Biochemist: The target is a DUF732 domain-containing protein from Prochlorococcus: MKSFLFLLFLFSNSLYPVFSQSNLLESVKKNPNEARNICNKFREFNSKGISASSDKAIEYISKRNKLTPVNAEIFSIYVIGLHCPDII

The starting antibody Fv, numbered sequentially along each chain (H: heavy, L: light), is: VH: EVQLVESGGGLVKPGGSLRLSCAASGFTFPNAKMHWVRQTPEKRLEWVATINVLGIFKYFPDSVKGRFTISRDNAKNSLYLQMNSLRAEDTAVYYCARFPVVPFDPNIDENKVWGQGTTVTVSS VL: DIVMTQTPLSLSVTPGQPASISCKSSQRDPDPDYKSRVNWYLQKPGQSPQLLIYYVSNRASGVPDRFSGSGSGTDFTLKISRVEAEDVGVYYCMQKLNNLITFGGGTKVEIK

Structural biologist: The structures and the direction of each binding change are computed predictions, unconfirmed by measurement.

Biochemist: What does the mutant L:Y34→W/L:K96→E do?

Structural biologist: It is expected to reduce affinity, so the starting design stays. Originally, L:Y34 rests against target K56 and L:K96 forms a salt bridge with target D55. The mutant cannot be placed reliably, but a glutamate facing that aspartate would plausibly turn attraction into repulsion.

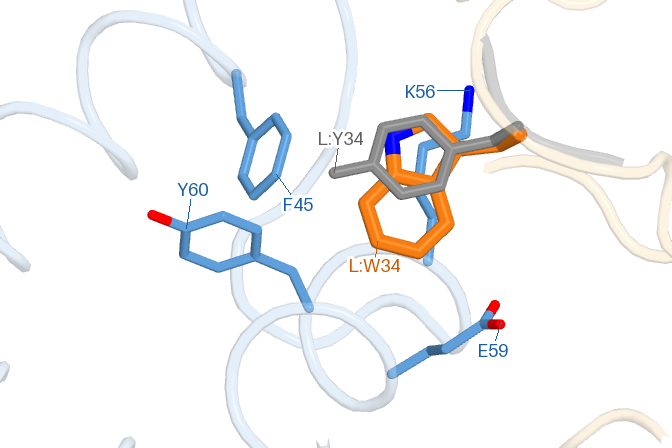
L:Y34→W is overlaid on the earlier pose near target K56, E59 and Y60, with the old side chain gray, the new one orange and target residues blue. These views use one predicted model apiece and draw its polar contacts as dashes; the text goes by what most predictions agree on, which may be fewer bonds.

Biochemist: What about H:N31→S/H:F57→W?

Structural biologist: Predicted affinity is about the same, and neither mutation is kept. The tryptophan retains the phenylalanine's contact with target S53 and also reaches E73, I77 and I80. However, the serine only grazes target V70, where the asparagine packed, and H:V102 leaves target E59. Gains and losses may cancel.

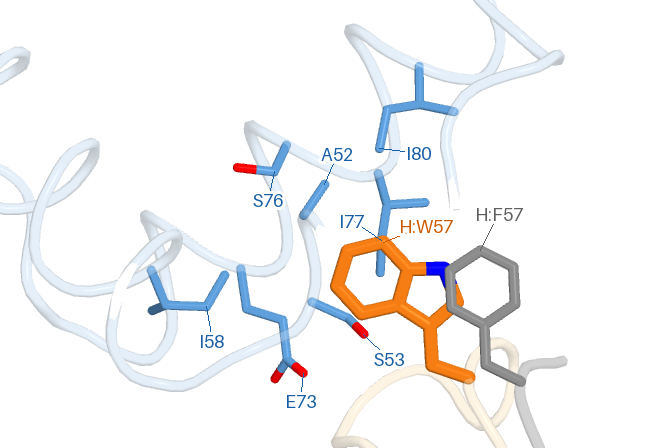
H:F57→W is shown with target S53, E73, I77 and I80.

Biochemist: And H:V101→N/H:V102→K?

Structural biologist: This pair is expected to reduce affinity and is dropped. H:V101 only brushes the target, while H:V102 sits against target E59 and P69. The mutant's pose is uncertain, so I can only infer that polar side chains suit the surface around that nonpolar proline less well.

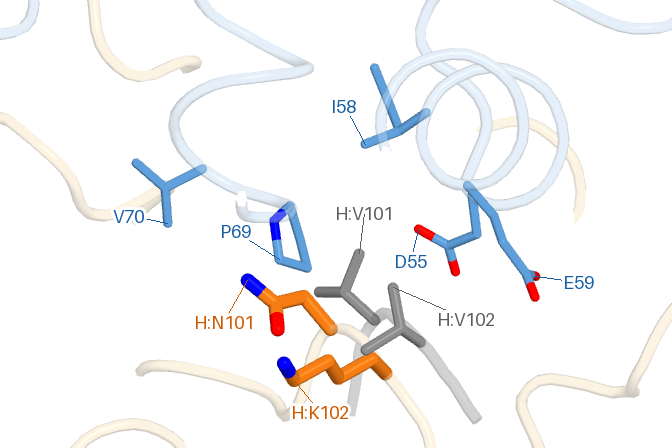
H:V101→N/H:V102→K is shown with target D55, I58, E59 and P69.

Biochemist: How does H:V53→I/L:P30→V fare?

Structural biologist: Little change in affinity is expected, so we stay with the start. Isoleucine covers target V70, E73 and I74 as valine does, suggesting room for a slightly larger hydrophobic group. L:V30 loses the proline's contact with target I50, and H:V102 and H:P103 also lose packing. The contacts don't explain why this costs so little.

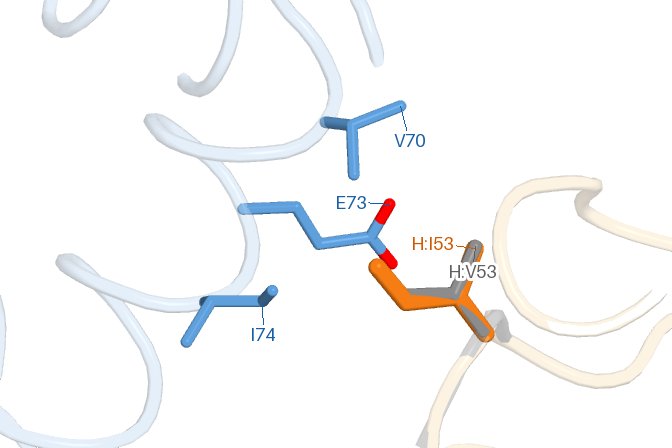
H:V53→I appears beside target V70, E73 and I74, with the old binder overlaid on the new pose.

Biochemist: What happens with H:N31→D/H:P103→K?

Structural biologist: It is expected to enhance affinity and becomes the best design so far. H:D31 lies against target V70 just as the asparagine did. Where H:P103 packed against target E59, H:K103 hydrogen-bonds to it through the backbone, and L:Y55 gains a hydrogen bond to it too. Proline has no backbone NH to donate, so removing it may matter more than adding a charge, though neither mutation is tested alone.

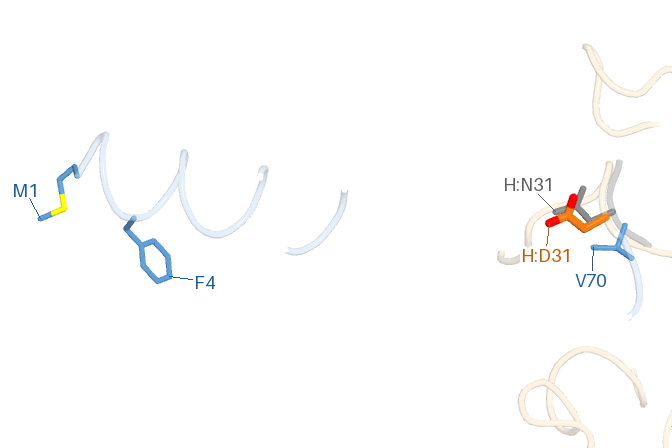
H:N31→D is shown with target M1, F4 and V70.

Biochemist: On that background, what does H:V53→T/L:Y34→W do?

Structural biologist: A large reduction in affinity is expected, and both are discarded. Beforehand, H:V53 contacts target V70, E73 and I74, and L:Y34 contacts target K56. No dependable pose emerges for the mutant. Threonine replaces a methyl with a hydroxyl, which may be unwelcome beside the target's valine and isoleucine.

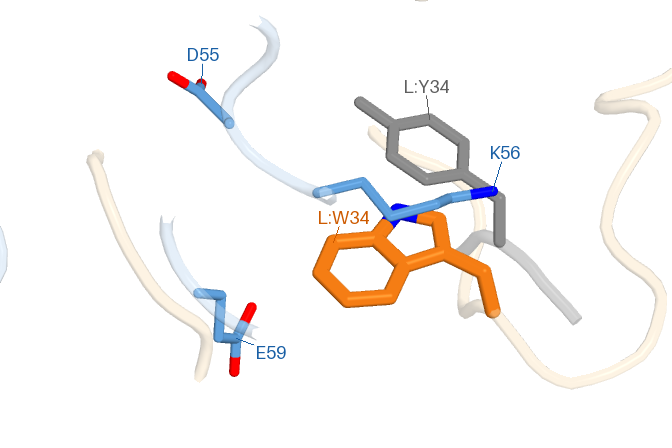
L:Y34→W is shown with target D55, K56 and E59.

Biochemist: And H:V53→T/H:V102→F?

Structural biologist: That is also expected to reduce affinity, so it is not kept. H:F102 preserves the valine's contacts with target E59 and P69. H:T53 trades its packing for a hydrogen bond to target E73, while H:L54 leaves target I77 and H:K103 loses its backbone bond. Both mutants carrying H:T53 fall behind, which suggests that a polar bond is a poor substitute for hydrophobic contact there.

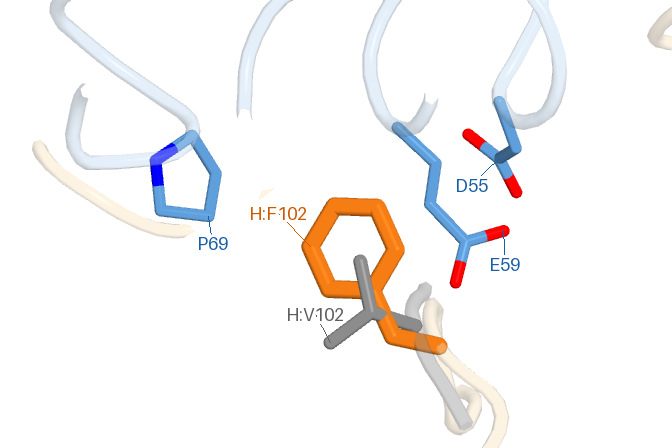
H:V102→F appears beside target D55, E59 and P69, with the old binder overlaid on the new pose.

Biochemist: What about H:A32→P/L:Y34→W?

Structural biologist: This mutant is expected to enhance affinity, and both mutations carry forward. L:W34 rests on target K56 like the tyrosine. H:P32 lightly touches target V70 and E73, whereas the alanine had no stable contact. H:D31 leaves target V70, but H:K33 gains packing with target E73 and a hydrogen bond to the backbone of target S53. Proline may stiffen the loop and position that lysine, though the credit cannot be divided. The earlier setbacks with L:W34 may therefore reflect its partner mutations.

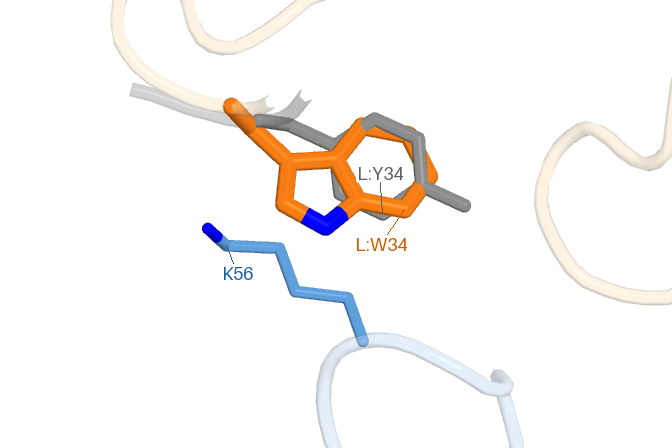
L:Y34→W is shown with target K56.

Biochemist: What comes of H:D31→N/H:V102→F?

Structural biologist: Enhanced affinity is expected, making this the best design so far. Neither H:D31 nor the restored asparagine holds a steady contact. H:F102 extends beyond target E59 and P69 to I58 and S62, plausibly burying more surface than valine. H:K33 and H:V53 gain backbone hydrogen bonds to target E73, and H:P106 meets target P69, although H:K103 loses its bond to target E59. Either mutation could contribute to these shifts.

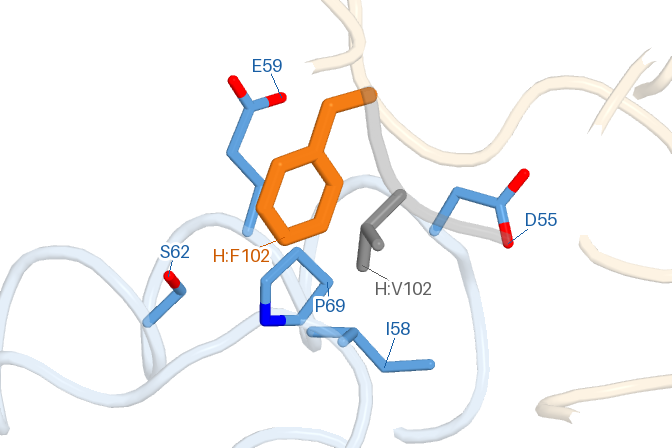
H:V102→F is shown with target I58, E59, S62 and P69.

Biochemist: How about H:V53→W/L:D31→Y?

Structural biologist: It is expected to reduce affinity sharply and is set aside. L:Y31 lies against target K48 and I50 but gives up the aspartate's salt bridge with target K56. H:W53 keeps its backbone bond, yet its packing moves from target E73 and I74 to V70, and H:N52 and H:L54 come away from target I77. Excess bulk and the lost charge pair could both be responsible.

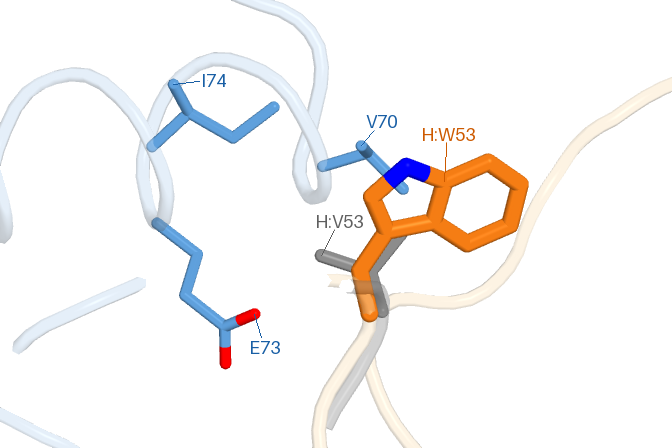
H:V53→W appears beside target V70, E73 and I74, with the old binder overlaid on the new pose.

Biochemist: And H:F57→L/H:F102→G?

Structural biologist: Affinity is expected to be greatly reduced, so both phenylalanines stay. H:F57 covers target I77 and I80, whereas leucine merely skims target S53. Glycine has no side chain to cover the patch under H:F102 and hardly reaches target E59. Backbone bonds to target E73 disappear too. Lost hydrophobic burial at either site is a likely cause.

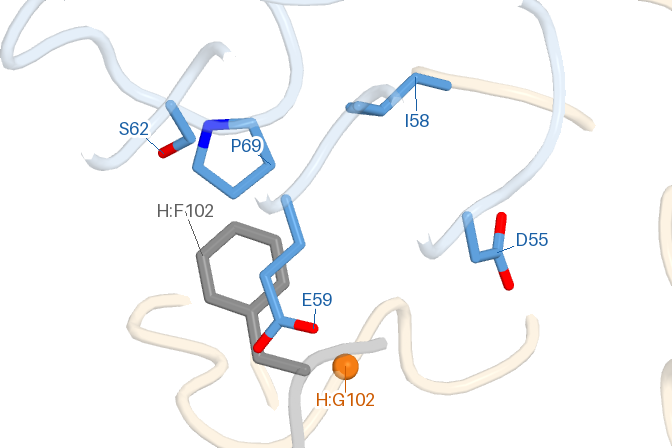
H:F102→G is shown with target I58, E59, S62 and P69.

Biochemist: What does H:P32→H/L:W34→Q do?

Structural biologist: It is expected to reduce affinity substantially, and neither is retained. Histidine loses the proline's light contacts, and glutamine keeps target K56 but loses the tryptophan's contact with target E59. H:K33 and H:V53 also lose their backbone bonds to target E73. Loop stiffness, the broad aromatic face, or both may matter.

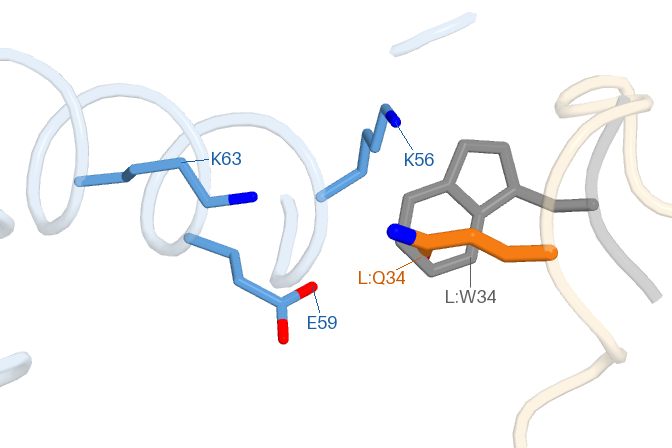
L:W34→Q is shown with target K56, E59 and K63.

Biochemist: What about H:N52→D/H:F102→V?

Structural biologist: Expected affinity is essentially unchanged, and the best design so far stands. H:D52 keeps the asparagine's contact with target I77 but brings a negative charge near target E73. Valine retains only target E59 and P69, while H:V101 picks up target I58 and H:K103 regains its backbone bond. Those neighbours may compensate, so the aromatic ring does not appear essential.

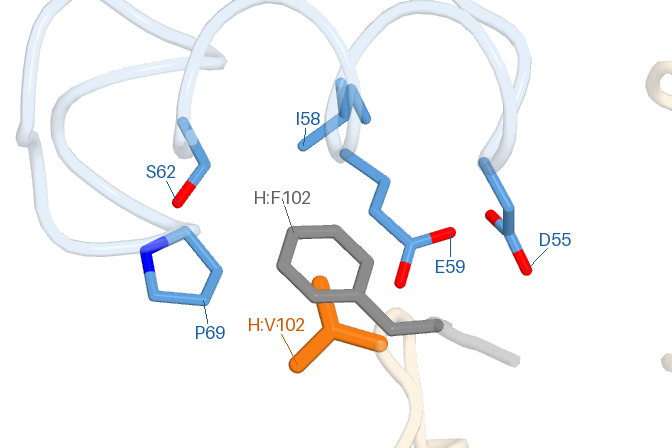
H:F102→V is shown with target I58, E59, S62 and P69.

Biochemist: How does L:P30→D/L:Y55→E fare?

Structural biologist: Reduced affinity is expected, so it is dropped. Aspartate loses the proline's packing against target G49 and I50. L:Y55 has no stable contact by now, but glutamate there sits near target E59 and probably repels it. Backbone bonds to target E73 are lost as well. Since the earlier mutant with L:V30 tolerated losing the proline, the added charges are plausible culprits.

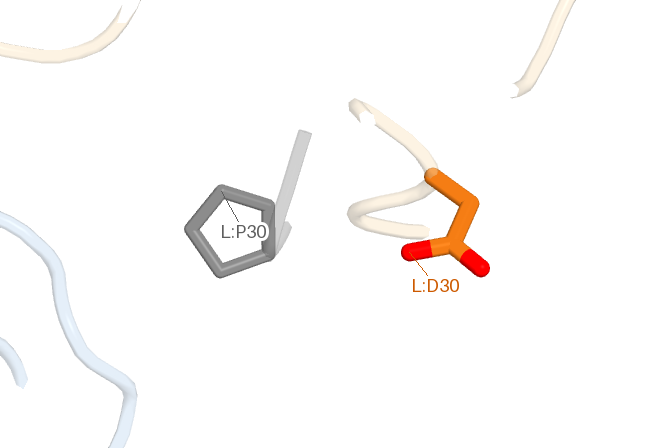
L:P30→D appears with the old binder overlaid on the new pose and no target residue near enough to draw.

Biochemist: And H:V101→P/H:K103→E?

Structural biologist: Affinity is predicted to hold roughly level, and the pair is not adopted. H:V101 packs against target D55, while proline only grazes target D55 and P69. Both H:K103 and its replacement scarcely meet target E59. Tolerance of this charge reversal fits the idea that the lysine's charge contributes little.

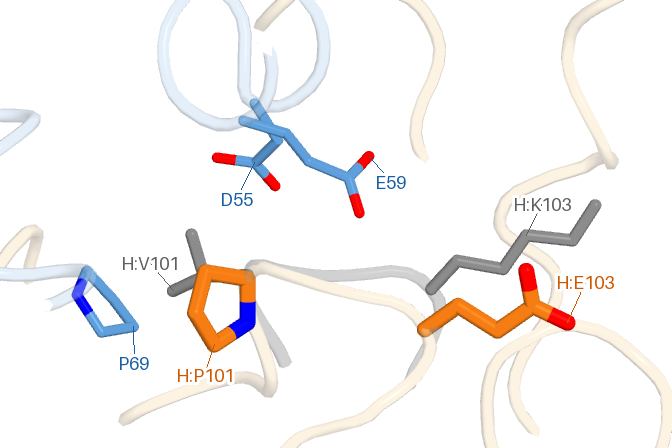
H:V101→P/H:K103→E is shown with target D55, E59 and P69.

Biochemist: What happens with H:F102→N/L:Y55→R?

Structural biologist: The pair is expected to reduce affinity and is not kept. L:R55 forms a salt bridge with target E59 where the tyrosine was idle. H:N102 keeps target E59 and P69 and hydrogen-bonds to S62, but loses the ring's contact with I58. Packing against target I77, Y78 and I80 also thins. The new polar bonds apparently fail to repay the lost hydrophobic contact.

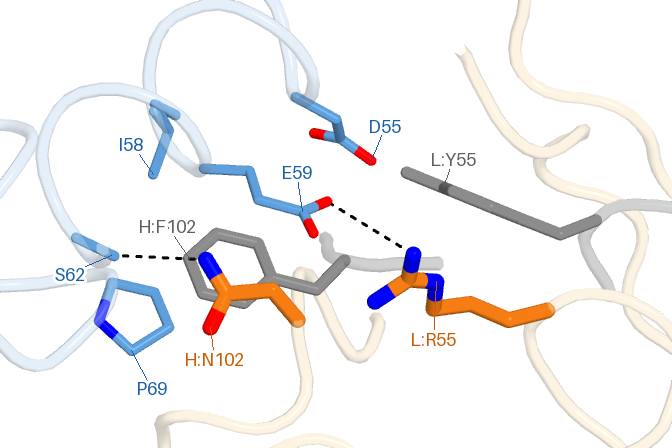
H:F102→N/L:Y55→R is shown with target I58, E59, S62 and P69.

Biochemist: Which design is best overall?

Structural biologist: The one carrying H:A32→P/H:V102→F/H:P103→K/L:Y34→W, which is expected to enhance affinity greatly over the start and has a confidently modelled interface. Its sequence is: VH: EVQLVESGGGLVKPGGSLRLSCAASGFTFPNPKMHWVRQTPEKRLEWVATINVLGIFKYFPDSVKGRFTISRDNAKNSLYLQMNSLRAEDTAVYYCARFPVFKFDPNIDENKVWGQGTTVTVSS VL: DIVMTQTPLSLSVTPGQPASISCKSSQRDPDPDWKSRVNWYLQKPGQSPQLLIYYVSNRASGVPDRFSGSGSGTDFTLKISRVEAEDVGVYYCMQKLNNLITFGGGTKVEIK

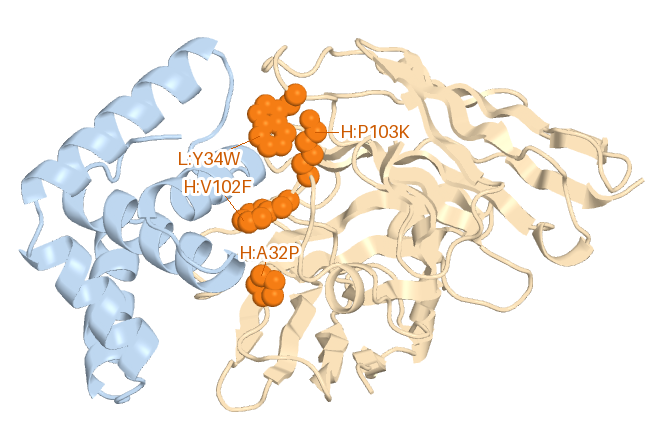
The whole final complex shows the target in pale blue, the binder in pale orange and side chains differing from the start as orange spheres.

Biochemist: So what does this target want from a binder?

Structural biologist: The mutations come in pairs, so individual preferences are inferences. The predictions favor hydrophobic cover on the target's helices: valine or isoleucine at H:53 against target I74, H:L54 and an aromatic H:57 around target I77, Y78 and I80, and phenylalanine or valine at H:102 by target E59 and P69. They also favor H:P32 together with L:W34, the latter lying on target K56 and E59.

Around that packing, they favor keeping complementary charges, with H:K33 and L:K96 facing target D55 and L:D31 facing target K56. The backbones of H:K33 and H:V53 bond to target E73, while H:Y59, L:N98 and L:N99 hydrogen-bond to the target loop from G49 to S53. Charge at H:103 seems unimportant.

The predictions favor avoiding threonine or tryptophan at H:53, glycine or polar side chains at H:102, acidic residues at L:96 or L:55, and new polar bonds gained at the expense of hydrophobic packing.